Target, a MaoC-like domain-containing protein from Alcaligenaceae: MRNTMTQRLEEVSMRVTQADIDIYAELTDDFNPLHVDPAFAATTPMGGTIAHGTLSVNLIWQSLARSLGAAALARIDLDIRFLKPLFAGGAITAGGQPDAAEPDRYEVWVKGADGATLIAGHARLAPITD

Starting antibody Fv: VH: QVQLQESGPGLVKPSETLSLTCTVSGFVSSDDQFHWVRQAPGKGLEWLGVIFYPGYKAYNTPFTSRLTISVDTSKNQFSLKLSSVTAADTAVYYCARSHNGRIDHWGQGTLVTVSS VL: EIVLTQSPDFQSVTPKEKVTITCRASQSVKKRLHWYQQKPDQSPKLLIKHRSTLLSGIPSRFSGSGSGTDFTLTINSLEAEDAATYYCQQNLRFPYTFGQGTKLEIK

The two are predicted to dock like this:
Amino acid sequence: MRNTMTQRLEEVSMRVTQADIDIYAELTDDFNPLHVDPAFAATTPMGGTIAHGTLSVNLIWQSLARSLGAAALARIDLDIRFLKPLFAGGAITAGGQPDAAEPDRYEVWVKGADGATLIAGHARLAPITD
Amino acid sequence: QVQLQESGPGLVKPSETLSLTCTVSGFVSSDDQFHWVRQAPGKGLEWLGVIFYPGYKAYNTPFTSRLTISVDTSKNQFSLKLSSVTAADTAVYYCARSHNGRIDHWGQGTLVTVSS
Amino acid sequence: EIVLTQSPDFQSVTPKEKVTITCRASQSVKKRLHWYQQKPDQSPKLLIKHRSTLLSGIPSRFSGSGSGTDFTLTINSLEAEDAATYYCQQNLRFPYTFGQGTKLEIK
């Protein structure tokens, strides 16, 4: 077993339905038709509606909060890339692990049920300077 | 702030193609959608269609066979072509932007008259 | 296609009166109903988003309510500058549609 700085982050999982996406659209005031119009989304190359990217990013913050404590979040600088969309009805899991080369940084991710990486990046503890 | 400006001929002959360009200035994100809306003299607003990243389009049903909306990202422009026009297509044409699914910015509009 | 029907088409009003404009949708649009103001010879301007949320800079005398198929725009104490045509608009699904408009004139 590794110590606190070498342990994986606590995972956070969610199955995201169209109803969840519609509620999230109301919360964020983001009604882009790719999120909220299934009939339209079906006619695009996507083939179906997709979740807002920030819905999935929130799971990374929850994983960090559970693992490091809420107070640590104020010092975290998150740098991530969106790699694949999350389709309505899909399940995701957020997690992370310490970066072997960088002691103040976690590798973080959001993965789908099939193991595909949807979001990847790093969380770094930033100094409180101001 | 996003600003939109319509340009194009004000007079078009029946059976020809109406062609308009909208020039977009200010901050634009890939989450923005760009619309054409028209208003016949003394009449209400009529939504024509939309284009948004990476080239997705939707057209109002009566116009699906005559309307083309396209974008030129190198010039920050999008355009409307409406073929086979008649006097019924005489209107003020607006370009507009939506962000997060709502139309929130409008051009000043340009009158296009279809007449012999 | 979702049809929006406004009432009345036209109303002549006295300043300081309360004015109510209705919009009925042919099927539920949930909360995705918006109100626009168009003054003579001007472009439309978004007043109210999501049935009831006032845009920044819009006077508090304007309010919106409703859900589903029945929506209301209210002007609690009309001012002369409110003479305009008002449109409801839905963005639940394409094609986006507008109501036919309600023209308010000052007596």
């Amino acid at each position: 077993m590794r110590n606190t700085m070498t342990q994986r982050l606590e995972e956070v999982s969610m199955r995201v339905t169209q109803a969840d996406i519609d509620i999230y659209a109301e919360l964020t005031d983001d009604f882009n038709p790719l999120h909220v119009d299934p009939a339209f989304a079906a006619t695009t190359p996507m083939g179906g509606t997709i979740a807002h990217g920030t819905l999935s990013v929130n799971l990374i913050w929850q994983s960090l909060a559970r693992s490091l404590g809420a107070a640590a979040l104020a010092r975290i600088d998150l740098d991530i890339r969106f790699l694949k969309p999350l389709f309505a009805g899909g399940a995701i899991t957020a997690g992370g692990q310490p970066d072997a080369a960088e002691p103040d940084r976690y590798e973080v991710w959001v993965k789908g049920a099939d193991g595909a990486t949807l979001i990847a990046g790093h969380a770094r503890l930033a100094p409180i300077t101001d | 702030q996003v600003q939109l400006q319509e340009s194009g001929p004000g007079l078009v002959k029946p059976s020809e193609t109406l062609s308009l360009t909208c020039t977009v200035s200010g901050f634009v994100s890939s989450d923005d959608q760009f619309h054409w809306v028209r208003q016949a003299p003394g009449k209400g607003l009529e939504w024509l269609g939309v284009i948004f990243y990476p080239g997705y389009k939707a057209y109002n049903t009566p116009f699906t066979s005559r309307l083309t909306i396209s974008v030129d990202t190198s010039k920050n422009q999008f355009s409307l072509k409406l073929s086979s026009v008649t006097a019924a297509d005489t209107a003020v044409y607006y370009c507009a932007r939506s962000h997060n699914g709502r139309i929130d910015h409008w051009g000043q509009g340009t009158l296009v008259t279809v007449s012999s | 296609e979702i049809v929006l029907t406004q009432s009345p088409d036209f109303q002549s009003v006295t300043p300081k009166e309360k004015v109510t404009i209705t919009c009925r949708a042919s099927q539920s649009v949930k909360k995705r109903l918006h109100w626009y103001q168009q003054k003579p010879d001007q472009s439309p301007k978004l007043l109210i988003k999501h049935r009831s949320t006032l845009l920044s800079g819009i006077p508090s005398r304007f309010s919106g309510s409703g859900s589903g198929t029945d929506f209301t725009l209210t002007i609690n104490s009309l001012e002369a500058e409110d003479a305009a045509t008002y449109y409801c608009q839905q963005n639940l699904r394409f094609p986006y549609t507008f109501g036919q408009g309600t023209k308010l004139e000052i007596k």

The site combines an acidic patch, target Asp29 and Asp30, with a largely hydrophobic surface formed by Phe31, Pro33, Leu34, Phe40, Thr44 and Pro45. At the outset, heavy-chain Asn100 and Arg102 and light-chain Lys49 and His50 gather around target Asp29, while CDR-H2 and CDR-L3 meet target Phe40. Numbering is sequential along each chain.

All structures and binding effects here come from computation, not measurement. Each trial modifies the current lead, initially the starting Fv, and is compared with it.

## Trial 1

Heavy-chain p.Lys57Thr is paired with light-chain p.Phe94Leu. Lys57, in CDR-H2, only grazes target Phe40. Phe94, in CDR-L3, rests against target Pro33 and Phe40 and hydrogen-bonds through its backbone to Asp37.

The pair is predicted to be harmless but brings no gain, so it is not kept. Both new residues preserve the old contacts, and heavy-chain Phe52 picks up target Asn32. Leucine appears large and hydrophobic enough to stand in for the ring.

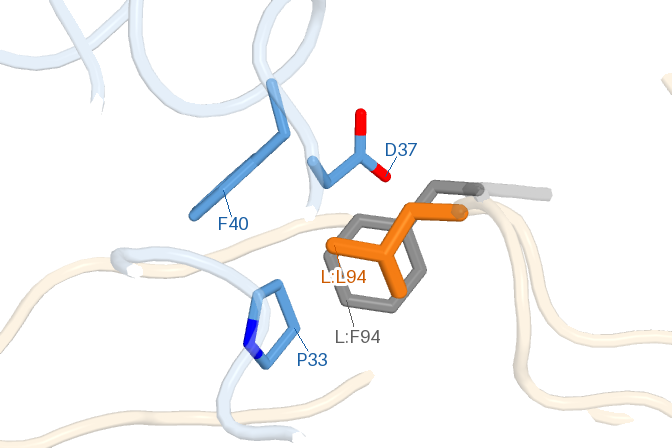
Light-chain p.Phe94Leu, with the old side chain gray, the new one orange, and target Pro33, Asp37 and Phe40 blue. Here and below, any dashes link polar atoms that lie close in one sampled model; the text counts only contacts that most of the models share.

## Trial 2

Light-chain p.Arg93Asp and p.Phe94Val alter adjacent CDR-L3 residues. Arg93 brushes target Asp37, and Phe94 covers target Pro33 and Phe40.

Together they are predicted to be harmful, and the variant cannot be placed reliably on the target. The new aspartate may repel target Asp37, or valine may be too short to reach the surface that leucine still covers.

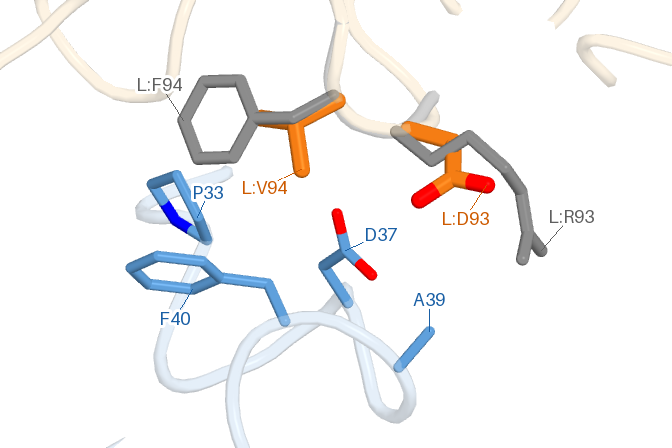
Light-chain p.Arg93Asp and p.Phe94Val, overlaid on the current lead's pose, with target Pro33, Asp37, Ala39 and Phe40.

## Trial 3

Light-chain p.Arg32Phe (CDR-L1) and p.His50Leu (CDR-L2) replace two residues that lie against target Phe31. His50 also hydrogen-bonds to target Asp29.

The predicted effect is harmful, with no dependable binding pose. Leucine cannot make the histidine's hydrogen bond, and phenylalanine removes a positive charge, so the pair probably suits the acidic surroundings of target Phe31 poorly.

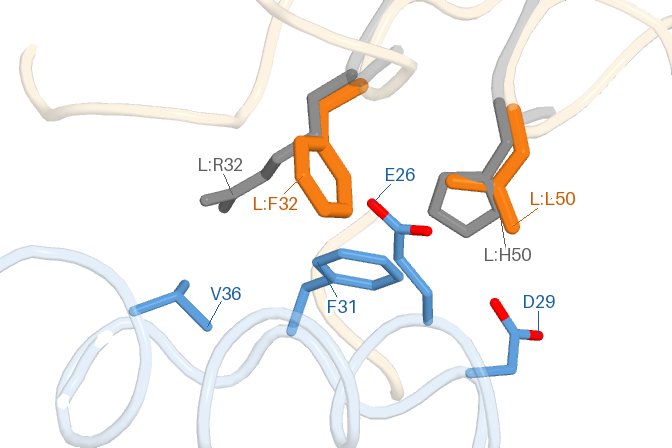
Light-chain p.Arg32Phe and p.His50Leu, overlaid on the current lead's pose, with target Glu26, Asp29, Phe31 and Val36.

## Trial 4

Heavy-chain p.Arg102Pro accompanies light-chain p.Phe94Leu. Arg102, in CDR-H3, forms a salt bridge with target Asp29, while Phe94 contacts target Pro33, Asp37 and Phe40.

This combination is predicted to be harmless, and the current lead stays. Leu94 again keeps the contacts, but Pro102 has no stable partner and heavy-chain Asn100 loses target Asp29. Light-chain Arg93 gains a hydrogen bond to the backbone of target Val36. The salt bridge seems dispensable here, perhaps because that new bond compensates.

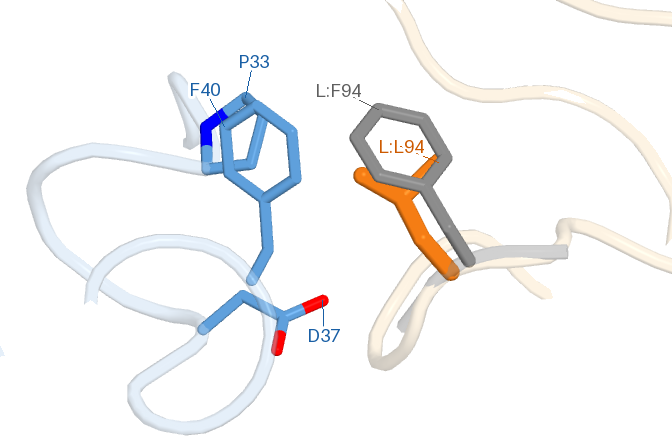
Light-chain p.Phe94Leu beside target Pro33, Asp37 and Phe40.

## Trial 5

CDR-H1 receives heavy-chain p.Ser30Asp and p.Asp31Asn. Ser30 has no consistent contact, and Asp31 just reaches target Asn32.

The substitutions are predicted to be helpful, and both enter the current lead. Heavy-chain Asn31 hydrogen-bonds to target Asp30 and Asn32, while heavy-chain Asp30 remains unengaged. Exchanging a carboxylate for an amide plausibly relieves repulsion and supplies a hydrogen-bond donor to the acidic patch, although neither substitution is tested alone.

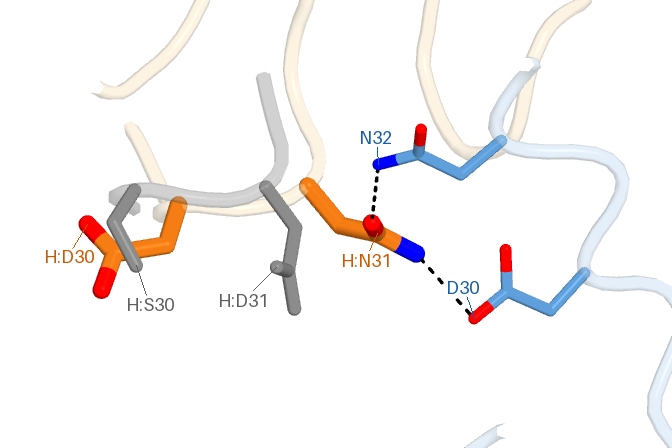
Heavy-chain p.Ser30Asp and p.Asp31Asn with target Asp30 and Asn32.

## Trial 6

This trial combines heavy-chain p.Tyr56Thr and light-chain p.Tyr96Met. Tyr56, in CDR-H2, spreads across target Leu34, Phe40, Thr44 and Pro45. Tyr96, in CDR-L3, lightly touches target Pro33.

The change is predicted to be harmful and leaves the pose uncertain. A small threonine probably cannot cover the broad surface under the Tyr56 ring, though the methionine may contribute too.

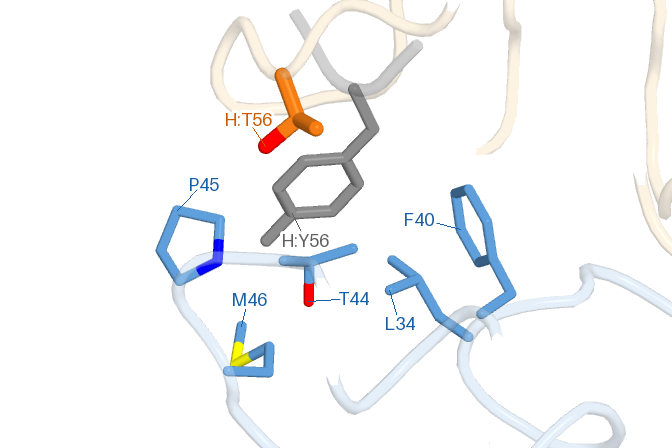
Heavy-chain p.Tyr56Thr with target Leu34, Phe40, Thr44, Pro45 and Met46.

## Trial 7

Heavy-chain p.Asn100Ala comes with light-chain p.Leu92Lys. Asn100, in CDR-H3, sits against target Asp29 and Asp30, hydrogen-bonds to the Asp29 backbone, and pairs backbone to backbone with Phe31. Leu92 skims target Val36 and Asp37.

Predicted to be harmless but no better, the pair is set aside. Ala100 loses target Asp29, keeps Asp30 and makes backbone hydrogen bonds with Phe31 and Asn32. Lys92 only grazes target Asp37. Much of the contribution at heavy-chain position 100 may therefore come from its main chain.

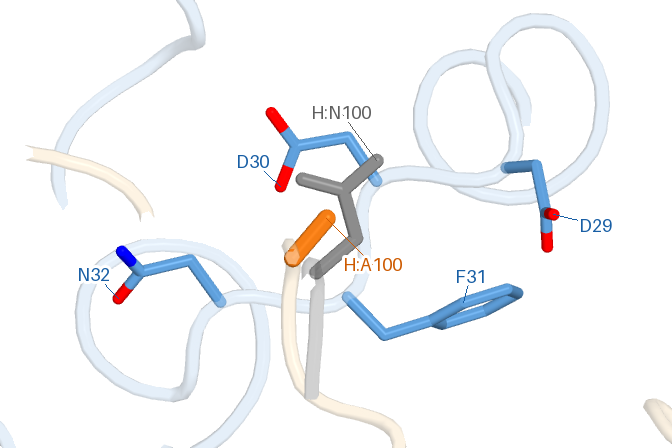
Heavy-chain p.Asn100Ala with target Asp29, Asp30, Phe31 and Asn32.

## Trial 8

The substitutions are heavy-chain p.Ala58Val and light-chain p.Arg32Thr. Ala58, in CDR-H2, abuts target Phe40, and Arg32 lies against target Phe31.

They are predicted to be harmful. Val58 still meets target Phe40, but Thr32 hardly reaches Phe31. Losing the long arginine side chain from that ring is a likely cause, although a cost from the bulkier valine cannot be excluded.

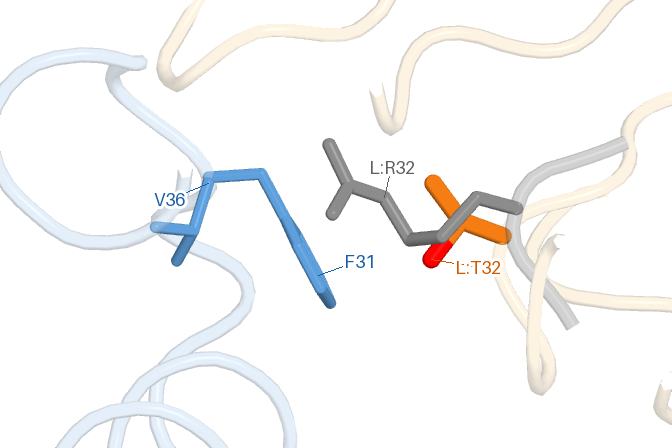
Light-chain p.Arg32Thr with target Phe31 and Val36.

## Trial 9

Heavy-chain p.Asn31Tyr is tried with light-chain p.Arg93Lys. In the current lead, Asn31 hydrogen-bonds to target Asp30 and Asn32, and Arg93 to the backbone of target Val36.

A harmful effect is predicted, and no trustworthy pose emerges. Tyrosine may be too large to reproduce the compact amide's bonds, while lysine keeps the charge of arginine but offers different hydrogen-bonding geometry.

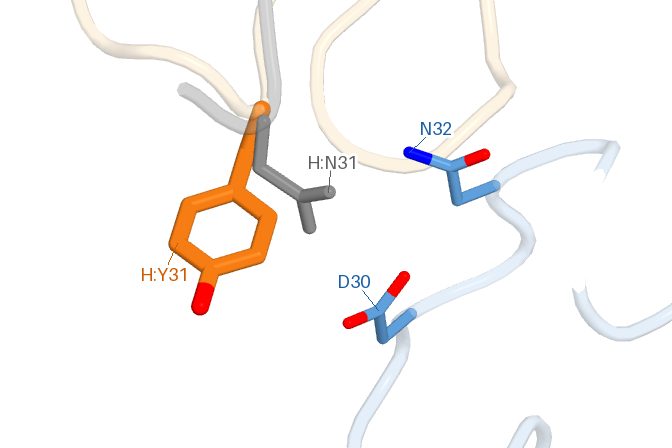
Heavy-chain p.Asn31Tyr with target Asp30 and Asn32.

## Trial 10

Heavy-chain p.Asn100Asp and p.Arg102Tyr both fall in CDR-H3. Asn100 runs along target Asp29, Asp30 and Phe31, and Arg102 pairs with the charge of Asp29.

This variant is predicted to be very harmful, and its placement is unresolved. Since alanine and proline are tolerated at these respective positions, losing the old side chains seems an insufficient explanation. More likely, the new carboxylate repels the acidic patch, with tyrosine's bulk possibly adding to the cost.

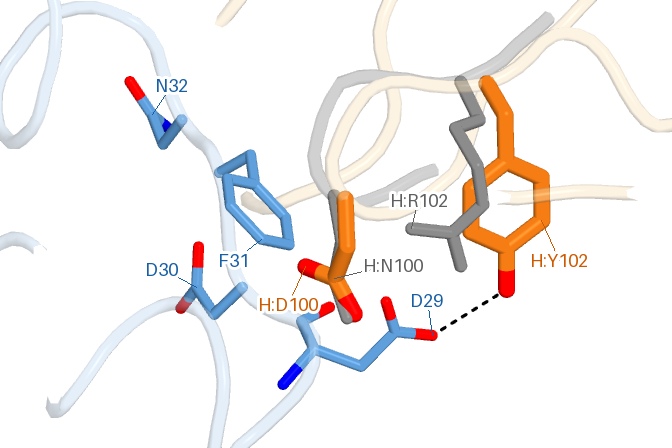
Heavy-chain p.Asn100Asp and p.Arg102Tyr with target Asp29, Asp30, Phe31 and Asn32.

## Trial 11

Heavy-chain p.Ala58Ser joins light-chain p.Val29Ile. Ala58 touches target Phe40, whereas Val29, in CDR-L1, has no lasting target contact.

The pair is predicted to be helpful and is carried forward. Ser58 stays against target Phe40, and Ile29 remains out of contact. Elsewhere, heavy-chain Phe52 gains target Leu34, light-chain His50 hydrogen-bonds to target Glu26, and heavy-chain Asn100 loses its packing against target Asp29. The substituted residues' own contacts do not explain the gain, which may reflect a small shift of the loops.

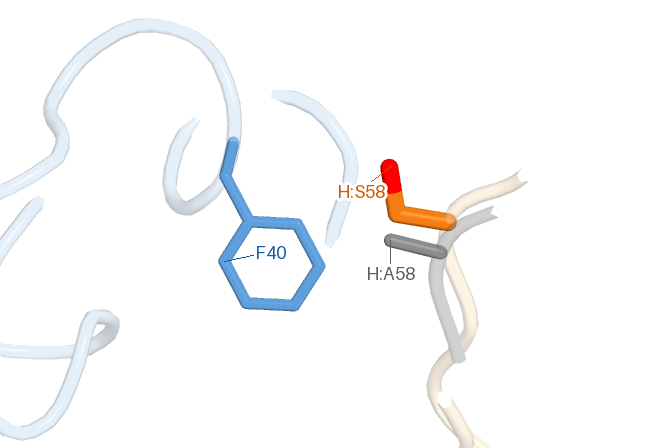
Heavy-chain p.Ala58Ser beside target Phe40.

## Trial 12

Heavy-chain p.Tyr56Leu and light-chain p.Arg32Val are made together. Tyr56 now rests on target Thr44 and Pro45, and Arg32 on target Phe31.

The result is predicted to be harmful. Leu56 contacts target Leu34, Phe40 and Thr44 but not Pro45, and Val32 retains Phe31. Light-chain Lys31 gains contacts with target Glu26 and a salt bridge to Asp29. However, heavy-chain Arg102 and light-chain Lys49 lose their bridges to that aspartate, and light-chain His50 loses its bond to target Glu26. This rearranged polar network may be the cost.

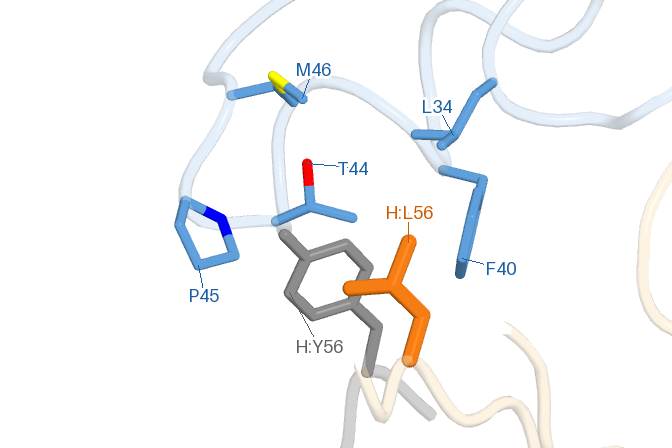
Heavy-chain p.Tyr56Leu with target Leu34, Phe40, Thr44, Pro45 and Met46.

## Trial 13

Light-chain p.Arg32Gly and p.Arg93Lys replace the arginine lying against target Phe31 and the one skimming target Asp37.

These substitutions are predicted to be harmful. Gly32 makes no stable contact, while Lys93 keeps the faint one. Light-chain Lys31 gains a salt bridge to target Glu26 as light-chain His50 loses its hydrogen bond there. Removing the side chain that covers target Phe31 is the simplest explanation.

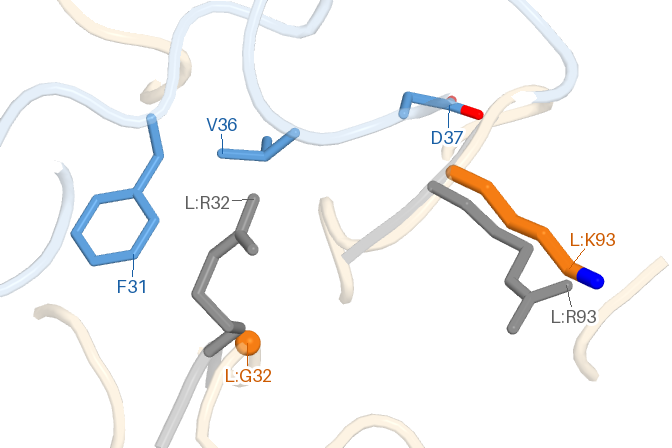
Light-chain p.Arg32Gly and p.Arg93Lys with target Phe31, Val36 and Asp37.

## Trial 14

CDR-H2 receives heavy-chain p.Pro54Glu and p.Lys57Thr. Pro54 has no regular target partner, and Lys57 brushes target Phe40.

The combination is predicted to be very helpful, and the variant becomes the current lead. Glu54 only grazes target Leu34, and Thr57 target Phe40, so direct contacts do not account for the gain. Replacing proline may let the loop settle more favorably. The threonine brings no evident benefit in trial 1, which hints at Glu54, but the different background and partner substitution prevent firm credit.

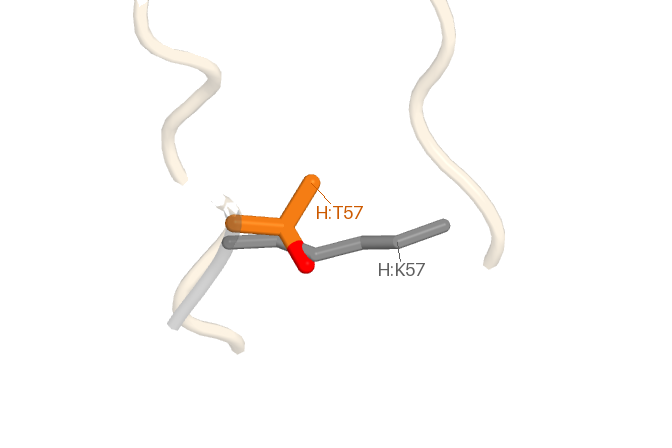
Heavy-chain p.Lys57Thr, with no target residue near enough to be drawn.

## Trial 15

Heavy-chain p.Asn100Phe and p.Gly101Thr change neighbors in CDR-H3. Asn100 hydrogen-bonds to the backbone at target Asp29 and Phe31 and touches Asp30. Gly101 lies just within reach of target Phe31, Asn32 and Pro33.

A strongly harmful effect is predicted, without a credible pose. Larger side chains probably obstruct the close approach of the two backbones, and the loop may also need glycine's flexibility.

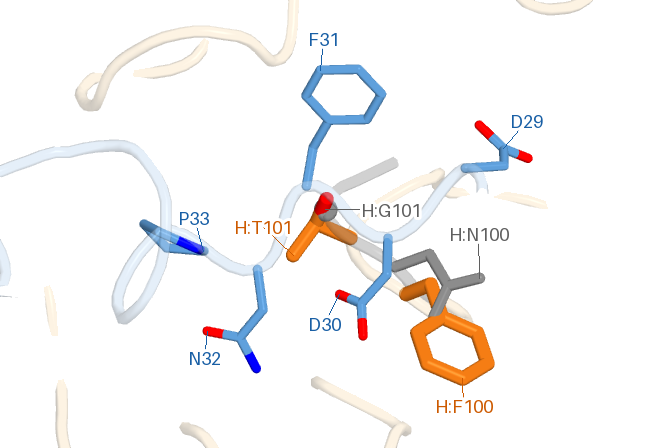
Heavy-chain p.Asn100Phe and p.Gly101Thr with target Asp29 through Pro33.

## Trial 16

Light-chain p.Arg32Ser is combined with light-chain p.Tyr96Phe. Arg32 leans on target Phe31, and Tyr96 has a marginal contact with target Pro33.

The pair is predicted to be harmful. Neither new residue holds a target contact. Light-chain Arg93 gains a hydrogen bond to the backbone of target Val36, plus packing and a salt bridge with Asp37, but these apparently fail to offset the losses.

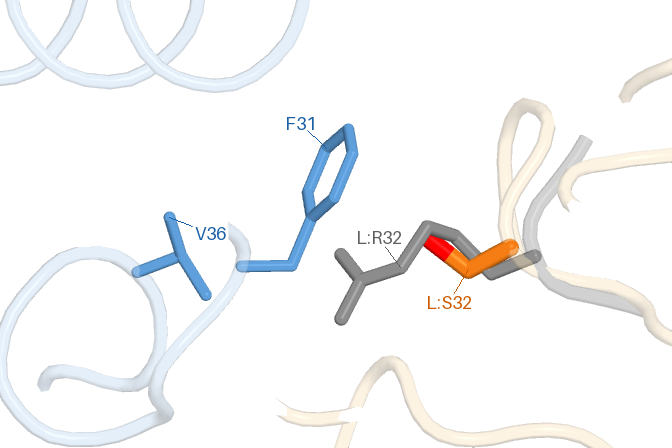
Light-chain p.Arg32Ser with target Phe31 and Val36.

## Trial 17

Heavy-chain p.Ser58Phe and light-chain p.Phe94Arg alter two residues that meet target Phe40. Phe94 also contacts target Pro33 and Asp37.

They are predicted to be very harmful, and the complex cannot be modelled with confidence. Phenylalanine may crowd a space suited to a small residue, while arginine would put a charge against a hydrophobic surface.

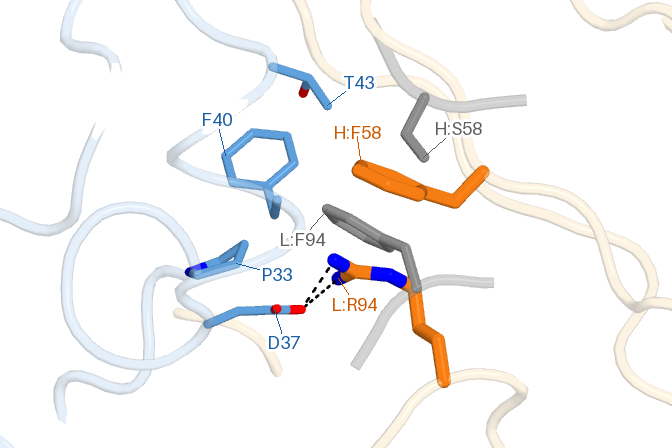
Heavy-chain p.Ser58Phe and light-chain p.Phe94Arg with target Pro33, Asp37, Phe40 and Thr43.

## The resulting design

The best design overall comes from trial 14: VH: QVQLQESGPGLVKPSETLSLTCTVSGFVSDNDQFHWVRQAPGKGLEWLGVIFYEGYTSYNTPFTSRLTISVDTSKNQFSLKLSSVTAADTAVYYCARSHNGRIDHWGQGTLVTVSS VL: EIVLTQSPDFQSVTPKEKVTITCRASQSIKKRLHWYQQKPDQSPKLLIKHRSTLLSGIPSRFSGSGSGTDFTLTINSLEAEDAATYYCQQNLRFPYTFGQGTKLEIK

It carries heavy-chain p.Ser30Asp, p.Asp31Asn, p.Pro54Glu, p.Lys57Thr and p.Ala58Ser, plus light-chain p.Val29Ile. Its interface is modelled confidently and is predicted to be far better than the starting one.

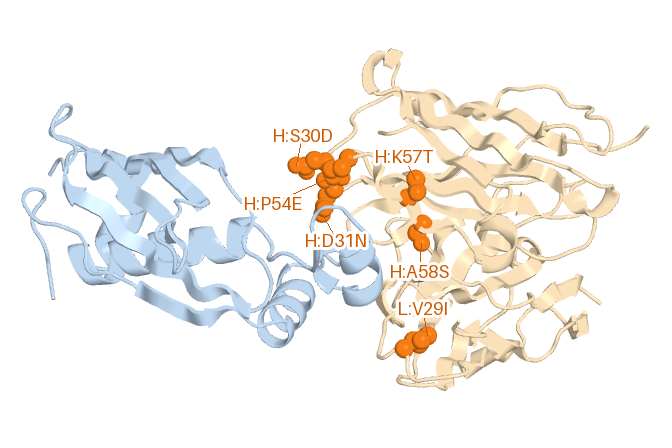
The whole final complex, with the target pale blue, the binder pale orange and side chains that differ from the start as orange spheres.

## What the target wants

Because the substitutions come in pairs, preferences at single positions are inferences. Around target Glu26, Asp29 and Asp30, the predictions favor hydrogen-bond donors and positive charge: heavy-chain Asn31 and light-chain Lys49 and His50. Heavy-chain Arg102 adds a salt bridge but appears replaceable. Backbone pairing with target Phe31 is best served by a compact, neutral asparagine or alanine at heavy-chain position 100, followed by glycine.

On the hydrophobic surface, the predictions favor retaining aromatic heavy-chain Phe52 and Tyr56, a small residue such as serine at heavy-chain position 58, and phenylalanine or leucine at light-chain position 94. Light-chain Arg32 is favored against target Phe31, as every variant replacing it fares worse. Heavy-chain Glu54 and Thr57 are favored together despite scant contact.

The predictions argue against acidic side chains facing target Asp29, Asp30 or Asp37, bulky residues at heavy-chain positions 31, 58 and 100, a short or charged residue at light-chain position 94, and shortening heavy-chain Tyr56 or light-chain Arg32.